The target is an HMA domain-containing protein from Corynebacterium.

Target sequence: MQKTYTLHGTLNDFSRENLITQVSELPGMQGAELAQSEKASNEWTLEVTGELISDEWIEGTVESAGLVVNEDD

Starting antibody Fv, numbered sequentially along each chain: VH: QVQLVESGGGLIQPGGSLRLSCAASGFTISDYWMSWVRQAPGKGLEWVSVILWRGSIYYADSVKGRFTISRDNSKNTLYLQMNSLRAEDTAVYYCARLGGPGDDADYWGQGTLVTVSS VL: QSALTQPPSASGSPGQSVTISCTGTSSDVGRLRLVSWYQQHPGKAPKLMIYEVSKRASGVPDRFSGSKSGNTASLTVSGLQAEDEADYYCSSLVFPNFSVVFGGGTKLTVL

Predicted complex (target, then binder):
Amino acid sequence: MQKTYTLHGTLNDFSRENLITQVSELPGMQGAELAQSEKASNEWTLEVTGELISDEWIEGTVESAGLVVNEDD
Amino acid sequence: QVQLVESGGGLIQPGGSLRLSCAASGFTISDYWMSWVRQAPGKGLEWVSVILWRGSIYYADSVKGRFTISRDNSKNTLYLQMNSLRAEDTAVYYCARLGGPGDDADYWGQGTLVTVSS
Amino acid sequence: QSALTQPPSASGSPGQSVTISCTGTSSDVGRLRLVSWYQQHPGKAPKLMIYEVSKRASGVPDRFSGSKSGNTASLTVSGLQAEDEADYYCSSLVFPNFSVVFGGGTKLTVL
């Protein structure tokens, strides 16, 4: 399965690579990619691949890095 | 059938060391987050440590520097090395596979008692 | 002190409903996104009852329900039965360390 999250905010003490690592440690995760928007430095796209993907686990992880999931609606 | 069996508990004096073992069957421990949770007699549950499936390790502040979690994937066994034991470490120690995303069950061992007393 | 606070006891009569609260007292527990509830009978390992705030674990009857509002998660046990007499613990996953915090526990007595 693959899922995309749009995120808003500034990274705190963690780098992009630390966030990607943390998402990849979540149960059922196979991979994660984080891209910063070229048009807005406080906008991000997180793409995750895994067998089981939980919004609550992803959102908790990204919030601890200082980002918030934009509701993609 | 998933099973977790702890061993290695016993009576030890303050400052001593013990190594707890948790033998797992019915699943491969390196595919899951594995945790130690303890419970002092008549008290509540206290998380102790976790090893994540890719090998990252975290500890409760109360045990950092004294306890070491590890696993031996060839024996499908989780360990807790406990050094510099204190009276407040007296507890039943549970080995647990706590559930992740979409997982509707946890698995716990029977517990092994560690008593730290002079 | 735990970052999750529970009342030390609760009680109800058979057939009644009881609600046990679990209040986050620090930012470490976040918005209580991943609250679990455990039941523990004397001499036994804990049993998972509720996960992800409101989802029932496998084999748990629907008279057990979970919810949250603000910084407080709640376990409601309806249609109380004698076997519901046990200790109940809430827990929350703490990010980014993936540690777990347990509440202090609530002893539920069925009168």

Every structure and binding outcome here is predicted, and none has been measured.

The first mutant combines VH R54G with VL L93Y. VH R54, in CDR-H2, lies against target S24 and E25 and hydrogen-bonds to them and to M29, while VL L93, in CDR-L3, touches target W57. This mutant should bind about as well as the starting design, which is retained. Glycine only grazes E25, but tyrosine keeps the W57 contact and VL F95 gains one. Either the arginine is dispensable or the two changes offset each other.

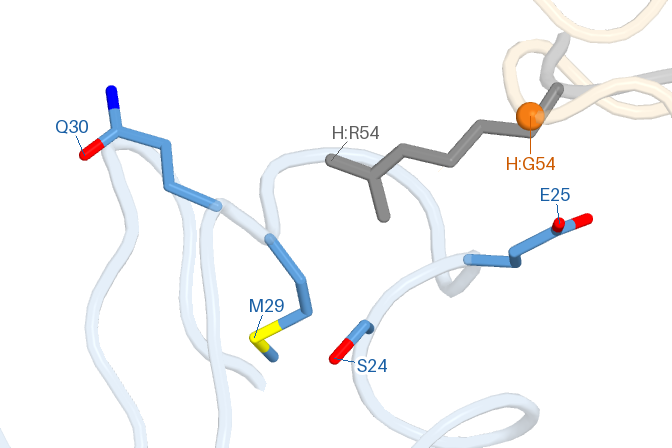
VH R54G beside target S24, E25, M29 and Q30, with the old side chain gray, the new one orange and target residues blue. The close-ups each come from a single predicted structure, whose polar contacts are dashed; a bond that most other predictions lack is treated as absent in the text.

VH S56G removes a CDR-H2 hydroxyl that hydrogen-bonds to target E25. If it goes ahead, predicted binding roughly matches that of the starting design, which stays. Glycine bonds to E25 through its backbone, perhaps replacing what the hydroxyl supplied.

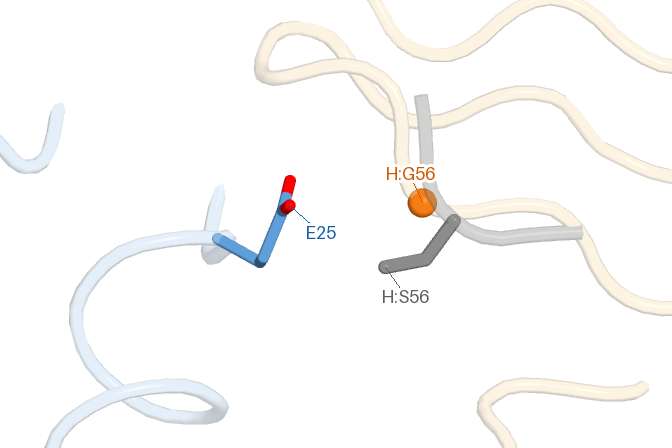
VH S56G beside target E25.

VL P96S changes a CDR-L3 proline whose backbone hydrogen-bonds to target Q22. Under this mutation, computed affinity moves upward, giving a new best design so far. Serine keeps the bond, VL F95 gains contact with target W57, and VL L34 loses target E56. Removing the proline ring may let the loop settle more comfortably.

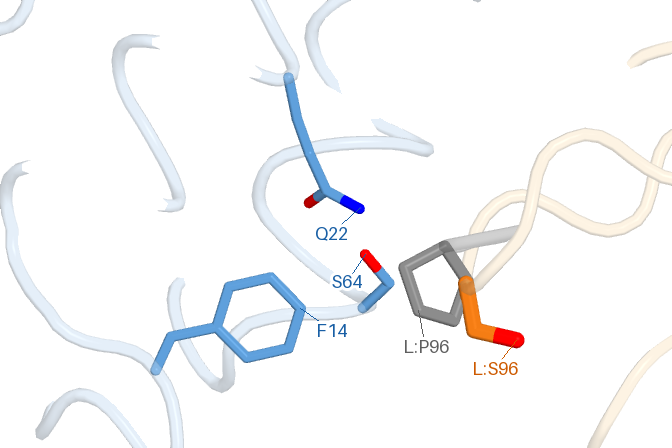
VL P96S with target F14, Q22 and S64.

The next mutant carries VH W33T, VH P101I and VL L34M. VH W33, in CDR-H1, bonds to the backbone of target E25 and covers E25, L26, P27 and W57. VH P101, in CDR-H3, touches target P27, L52, S54 and W57, and VL L34, in CDR-L1, also meets W57. Modeling suggests that the trio greatly loosens binding, and it is discarded. No reliable binding arrangement emerges. Losing the broad tryptophan ring is a plausible cause, though all three mutations alter the surroundings of W57.

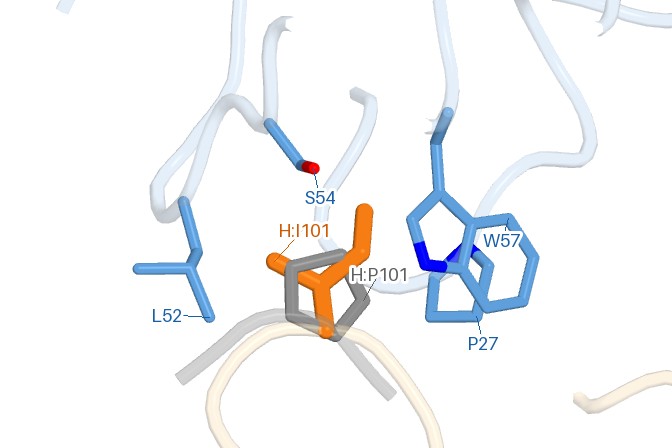
VH P101I with target P27, L52, S54 and W57.

VH P101L replaces the same proline, together with VL V100T at a CDR-L3 position without lasting target contact. This mutant should bind less avidly than the best design so far and is dropped. Of the proline's partners, leucine retains only target L52, while threonine stays off the target. The lost packing may explain the decline.

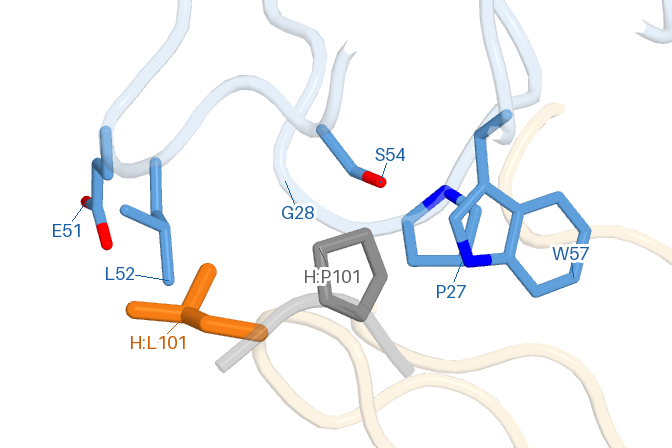
VH P101L with target P27, G28, E51, L52, S54 and W57.

VH Y58S changes a CDR-H2 residue with no stable target contact, and its companion VH G99Y replaces a CDR-H3 glycine that just brushes target W57. With both in place, the best design so far is predicted to be outperformed, so both are kept. Serine makes no lasting contact, but tyrosine rests against W57, as VH P101 loses target P27, S54 and W57. Aromatic packing is a likely benefit, although neither mutation is tested alone.

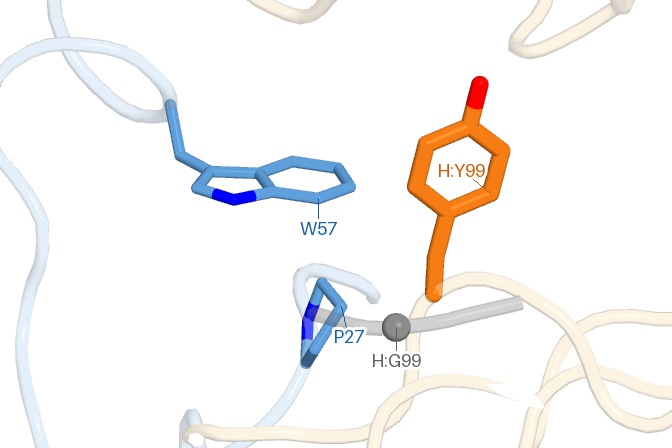
VH G99Y with target P27 and W57.

VH S56Y replaces a serine that now bonds to target E25 through both backbone and hydroxyl. Under this mutation, expected affinity moves downward, and serine stays. Tyrosine leans on E25 but makes neither bond. Since glycine was tolerated, the loop probably needs a small residue to approach the carboxylate.

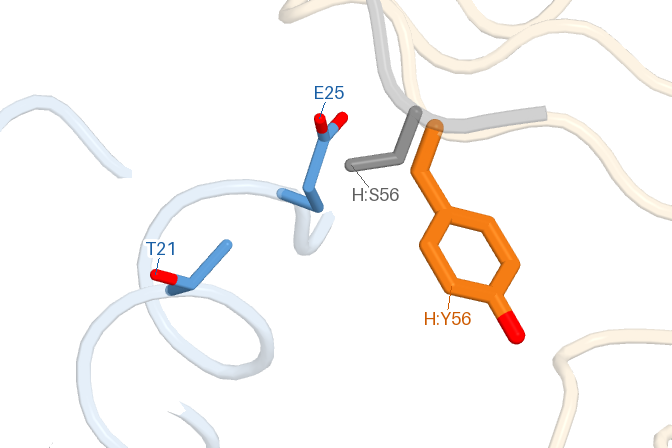
VH S56Y with target T21 and E25.

VH D103P, in CDR-H3, is paired with VL S99A, in CDR-L3. Neither original residue consistently touches the target. The modeled complex suggests that the pair loosens binding, and it is set aside. Neither replacement engages the target, so direct contacts offer no explanation.

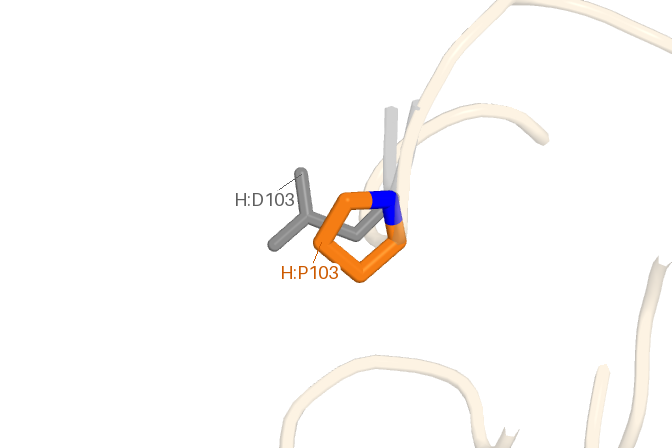
VH D103P, with no target residue near enough to draw.

VH D103P now replaces that noncontacting aspartate alone. The mutant should bind much as the best design so far does, and is not adopted. Proline again stays off the target. The previous decline therefore points to VL S99A, alone or in combination, perhaps because the serine supports its loop.

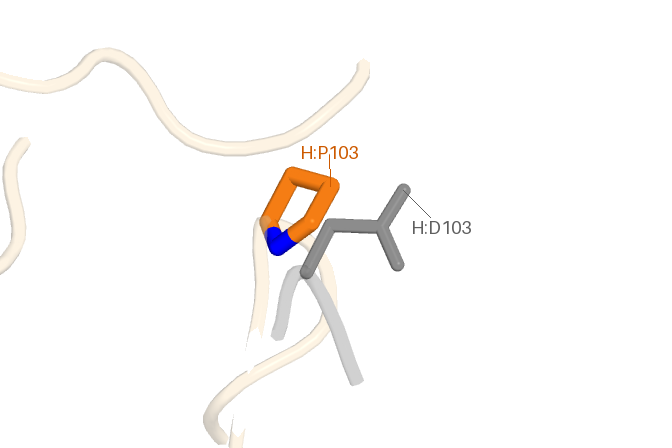
VH D103P alone, with no target residue within drawing range.

The next mutant combines VH A105K, VL R31K and VL V100T. Only VL R31, in CDR-L1, has a steady target partner, forming a salt bridge with E63. If these mutations go ahead, the predicted result is a better binder, so all three are carried forward. Lysine preserves the bridge, and the other two remain out of contact. VH S56 adds packing against target E25, and VH P101 regains target P27 and S54. Indirect loop adjustments may be responsible, but no single mutation can be credited.

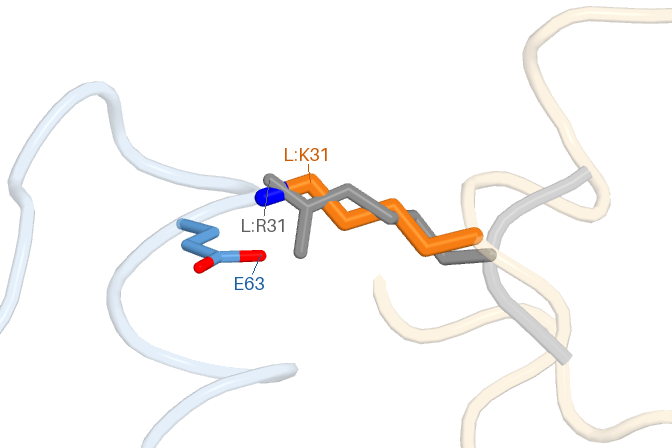
VL R31K beside target E63.

VH S56H changes the serine bonded to target E25, while VL F98T replaces a CDR-L3 ring resting on target Q22 and L26. Under these mutations, computed affinity falls steeply, and both are rejected. Histidine touches E25 without hydrogen bonding, as tyrosine did, and threonine loses steady contact. Both losses probably matter.

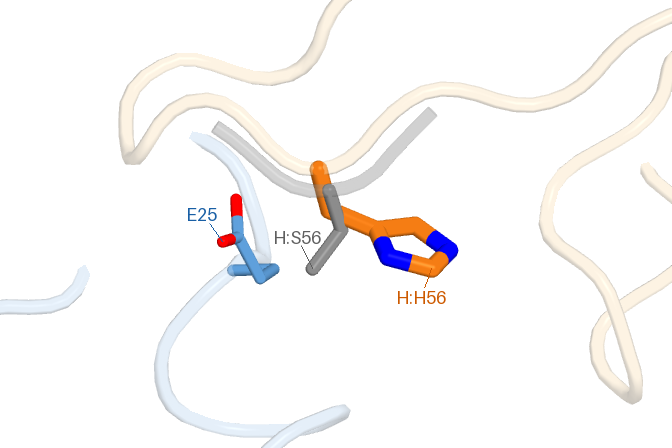
VH S56H beside target E25.

VH P101L and VH D103P are now tried together. VH P101 touches target P27, L52, S54 and W57, while VH D103 has no regular partner. Modeling suggests that the pair tightens binding, making this the best design so far. Leucine lies against target P27 and E51, and the new proline stays clear. VH W53 gains a bond to the backbone of target L26, although VL E52 loses one to target W57. Leucine appeared earlier in a weaker mutant, so its value probably depends on context, whether the nearby proline or mutations adopted since, such as VH G99Y.

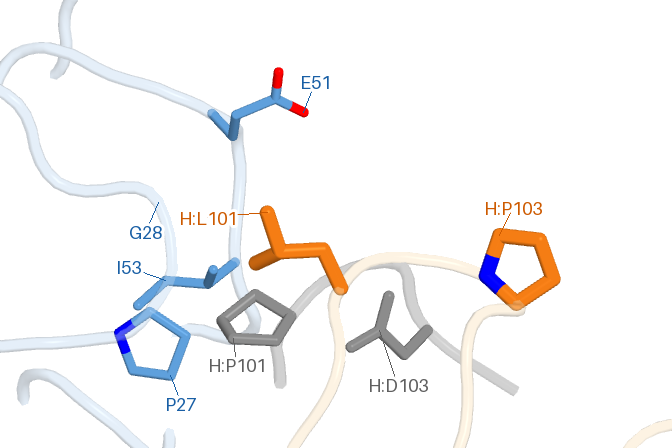
VH P101L and D103P with target P27, G28, E51 and I53, the old binder laid onto the new pose.

VH W33L replaces the tryptophan spanning target E25, L26, P27 and W57, and VL S96Y replaces the serine whose backbone bonds to target Q22. This mutant should bind far less avidly than the best design so far and is discarded. Tyrosine keeps the Q22 bond, but leucine merely skims W57, and VH W53 loses bonds to target E25 and L26. Leucine lacks the indole's breadth and hydrogen-bond donor, making it the likelier cause.

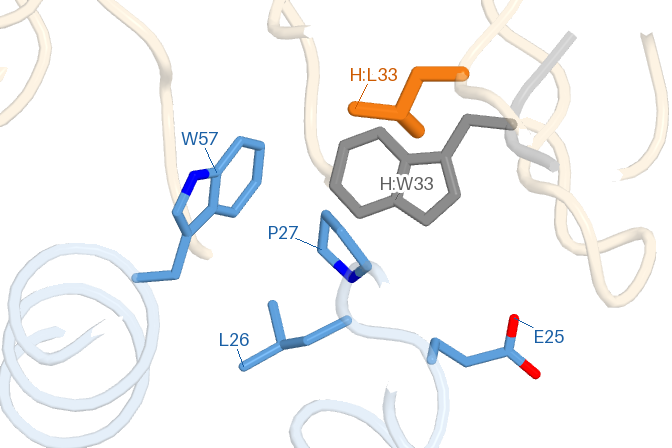
VH W33L with target E25, L26, P27 and W57.

VL L34F enlarges a residue touching target E56 and W57, while VL F98Y adds a hydroxyl to the ring on target Q22 and L26. With these mutations, the best design so far is expected to remain the better binder, and it stays. Both residues keep their contacts, and tyrosine adds hydrogen bonds to target Q22 and T61. However, VH W53 loses its bond to target L26, and VH L101 leaves target E51. The added bulk may shift the fit at a cost the new bonds cannot repay.

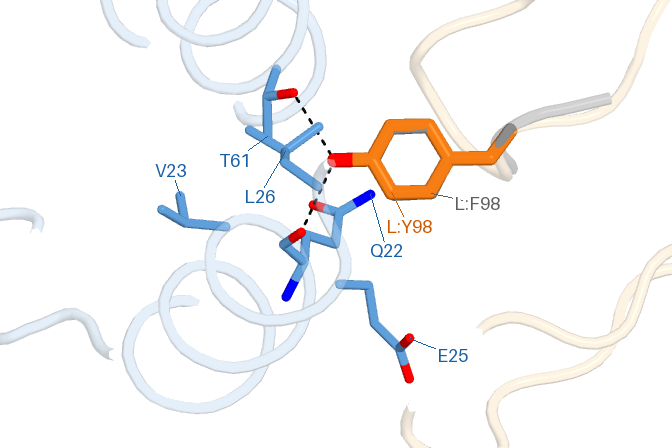
VL F98Y with target Q22, V23, E25, L26 and T61.

Another mutant combines VH W33Y, R54V and Y99W. VH W33 covers target E25, L26, P27 and W57, VH R54 bonds to target S24 and E25, and VH Y99 meets W57. Under these mutations, predicted affinity drops sharply, and none is kept. Tyrosine retains the E25 bond but loses packing on E25 and L26. Valine only touches E25, and the new tryptophan still meets W57. VH W53 also loses bonds to target S24, E25 and L26, suggesting that the CDR-H2 grip is disturbed, though the blame cannot be divided.

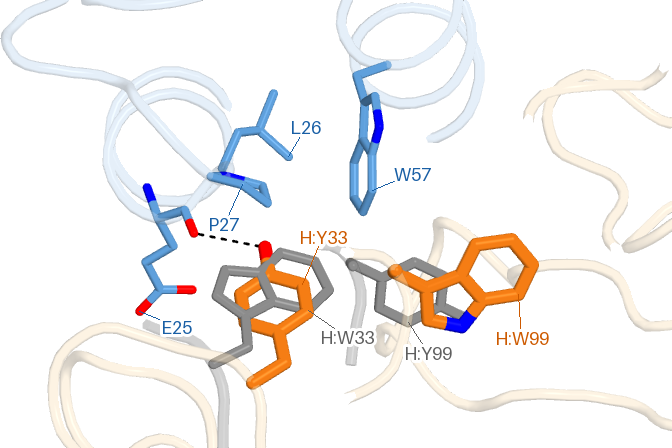
VH W33Y and Y99W with target E25, L26, P27 and W57.

The best design overall carries VH Y58S, G99Y, P101L, D103P and A105K, with VL R31K, P96S and V100T. It is predicted to bind far better than the starting design, through a confidently modeled interface.

Final sequence: VH: QVQLVESGGGLIQPGGSLRLSCAASGFTISDYWMSWVRQAPGKGLEWVSVILWRGSISYADSVKGRFTISRDNSKNTLYLQMNSLRAEDTAVYYCARLYGLGPDKDYWGQGTLVTVSS VL: QSALTQPPSASGSPGQSVTISCTGTSSDVGKLRLVSWYQQHPGKAPKLMIYEVSKRASGVPDRFSGSKSGNTASLTVSGLQAEDEADYYCSSLVFSNFSTVFGGGTKLTVL

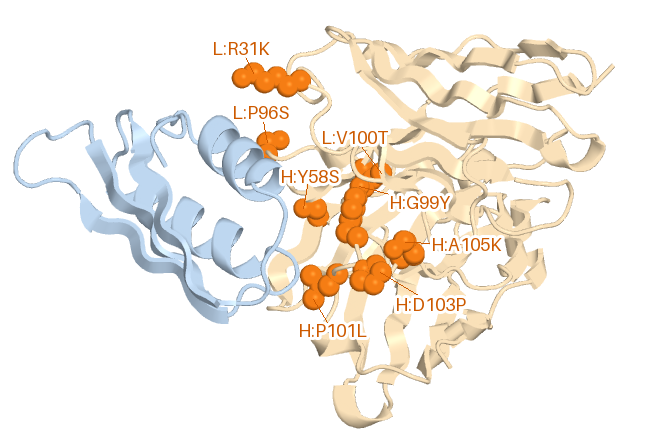
The final complex, with the target pale blue, the binder pale orange and side chains that differ from the start as orange spheres.

The predictions favor a binder that surrounds target E25 with hydrogen bonds and covers target W57 with aromatic and aliphatic side chains. VH W33 spans both sites, and every mutant replacing it fares far worse, though always with other mutations present. Around E25, the favored arrangement uses VH W53, the CDR-H2 backbone and a small residue at VH 56. Around W57, it uses VH Y99 and VL L34, L93 and F95, with VH L101 on nearby target P27 and E51 in the final context. Positive side chains at VL 31 and 33 complement the acidic helix face of target E56, E59 and E63, while VL F98 covers target Q22 and L26.

The predictions argue against bulk at VH 56 and, less directly, against shrinking VH W33 or VL F98, enlarging VL L34 and F98 together, or removing the VL S99 hydroxyl. They favor judging loop mutations in combination, since extra hydrogen bonds alone do not guarantee a better modeled binder.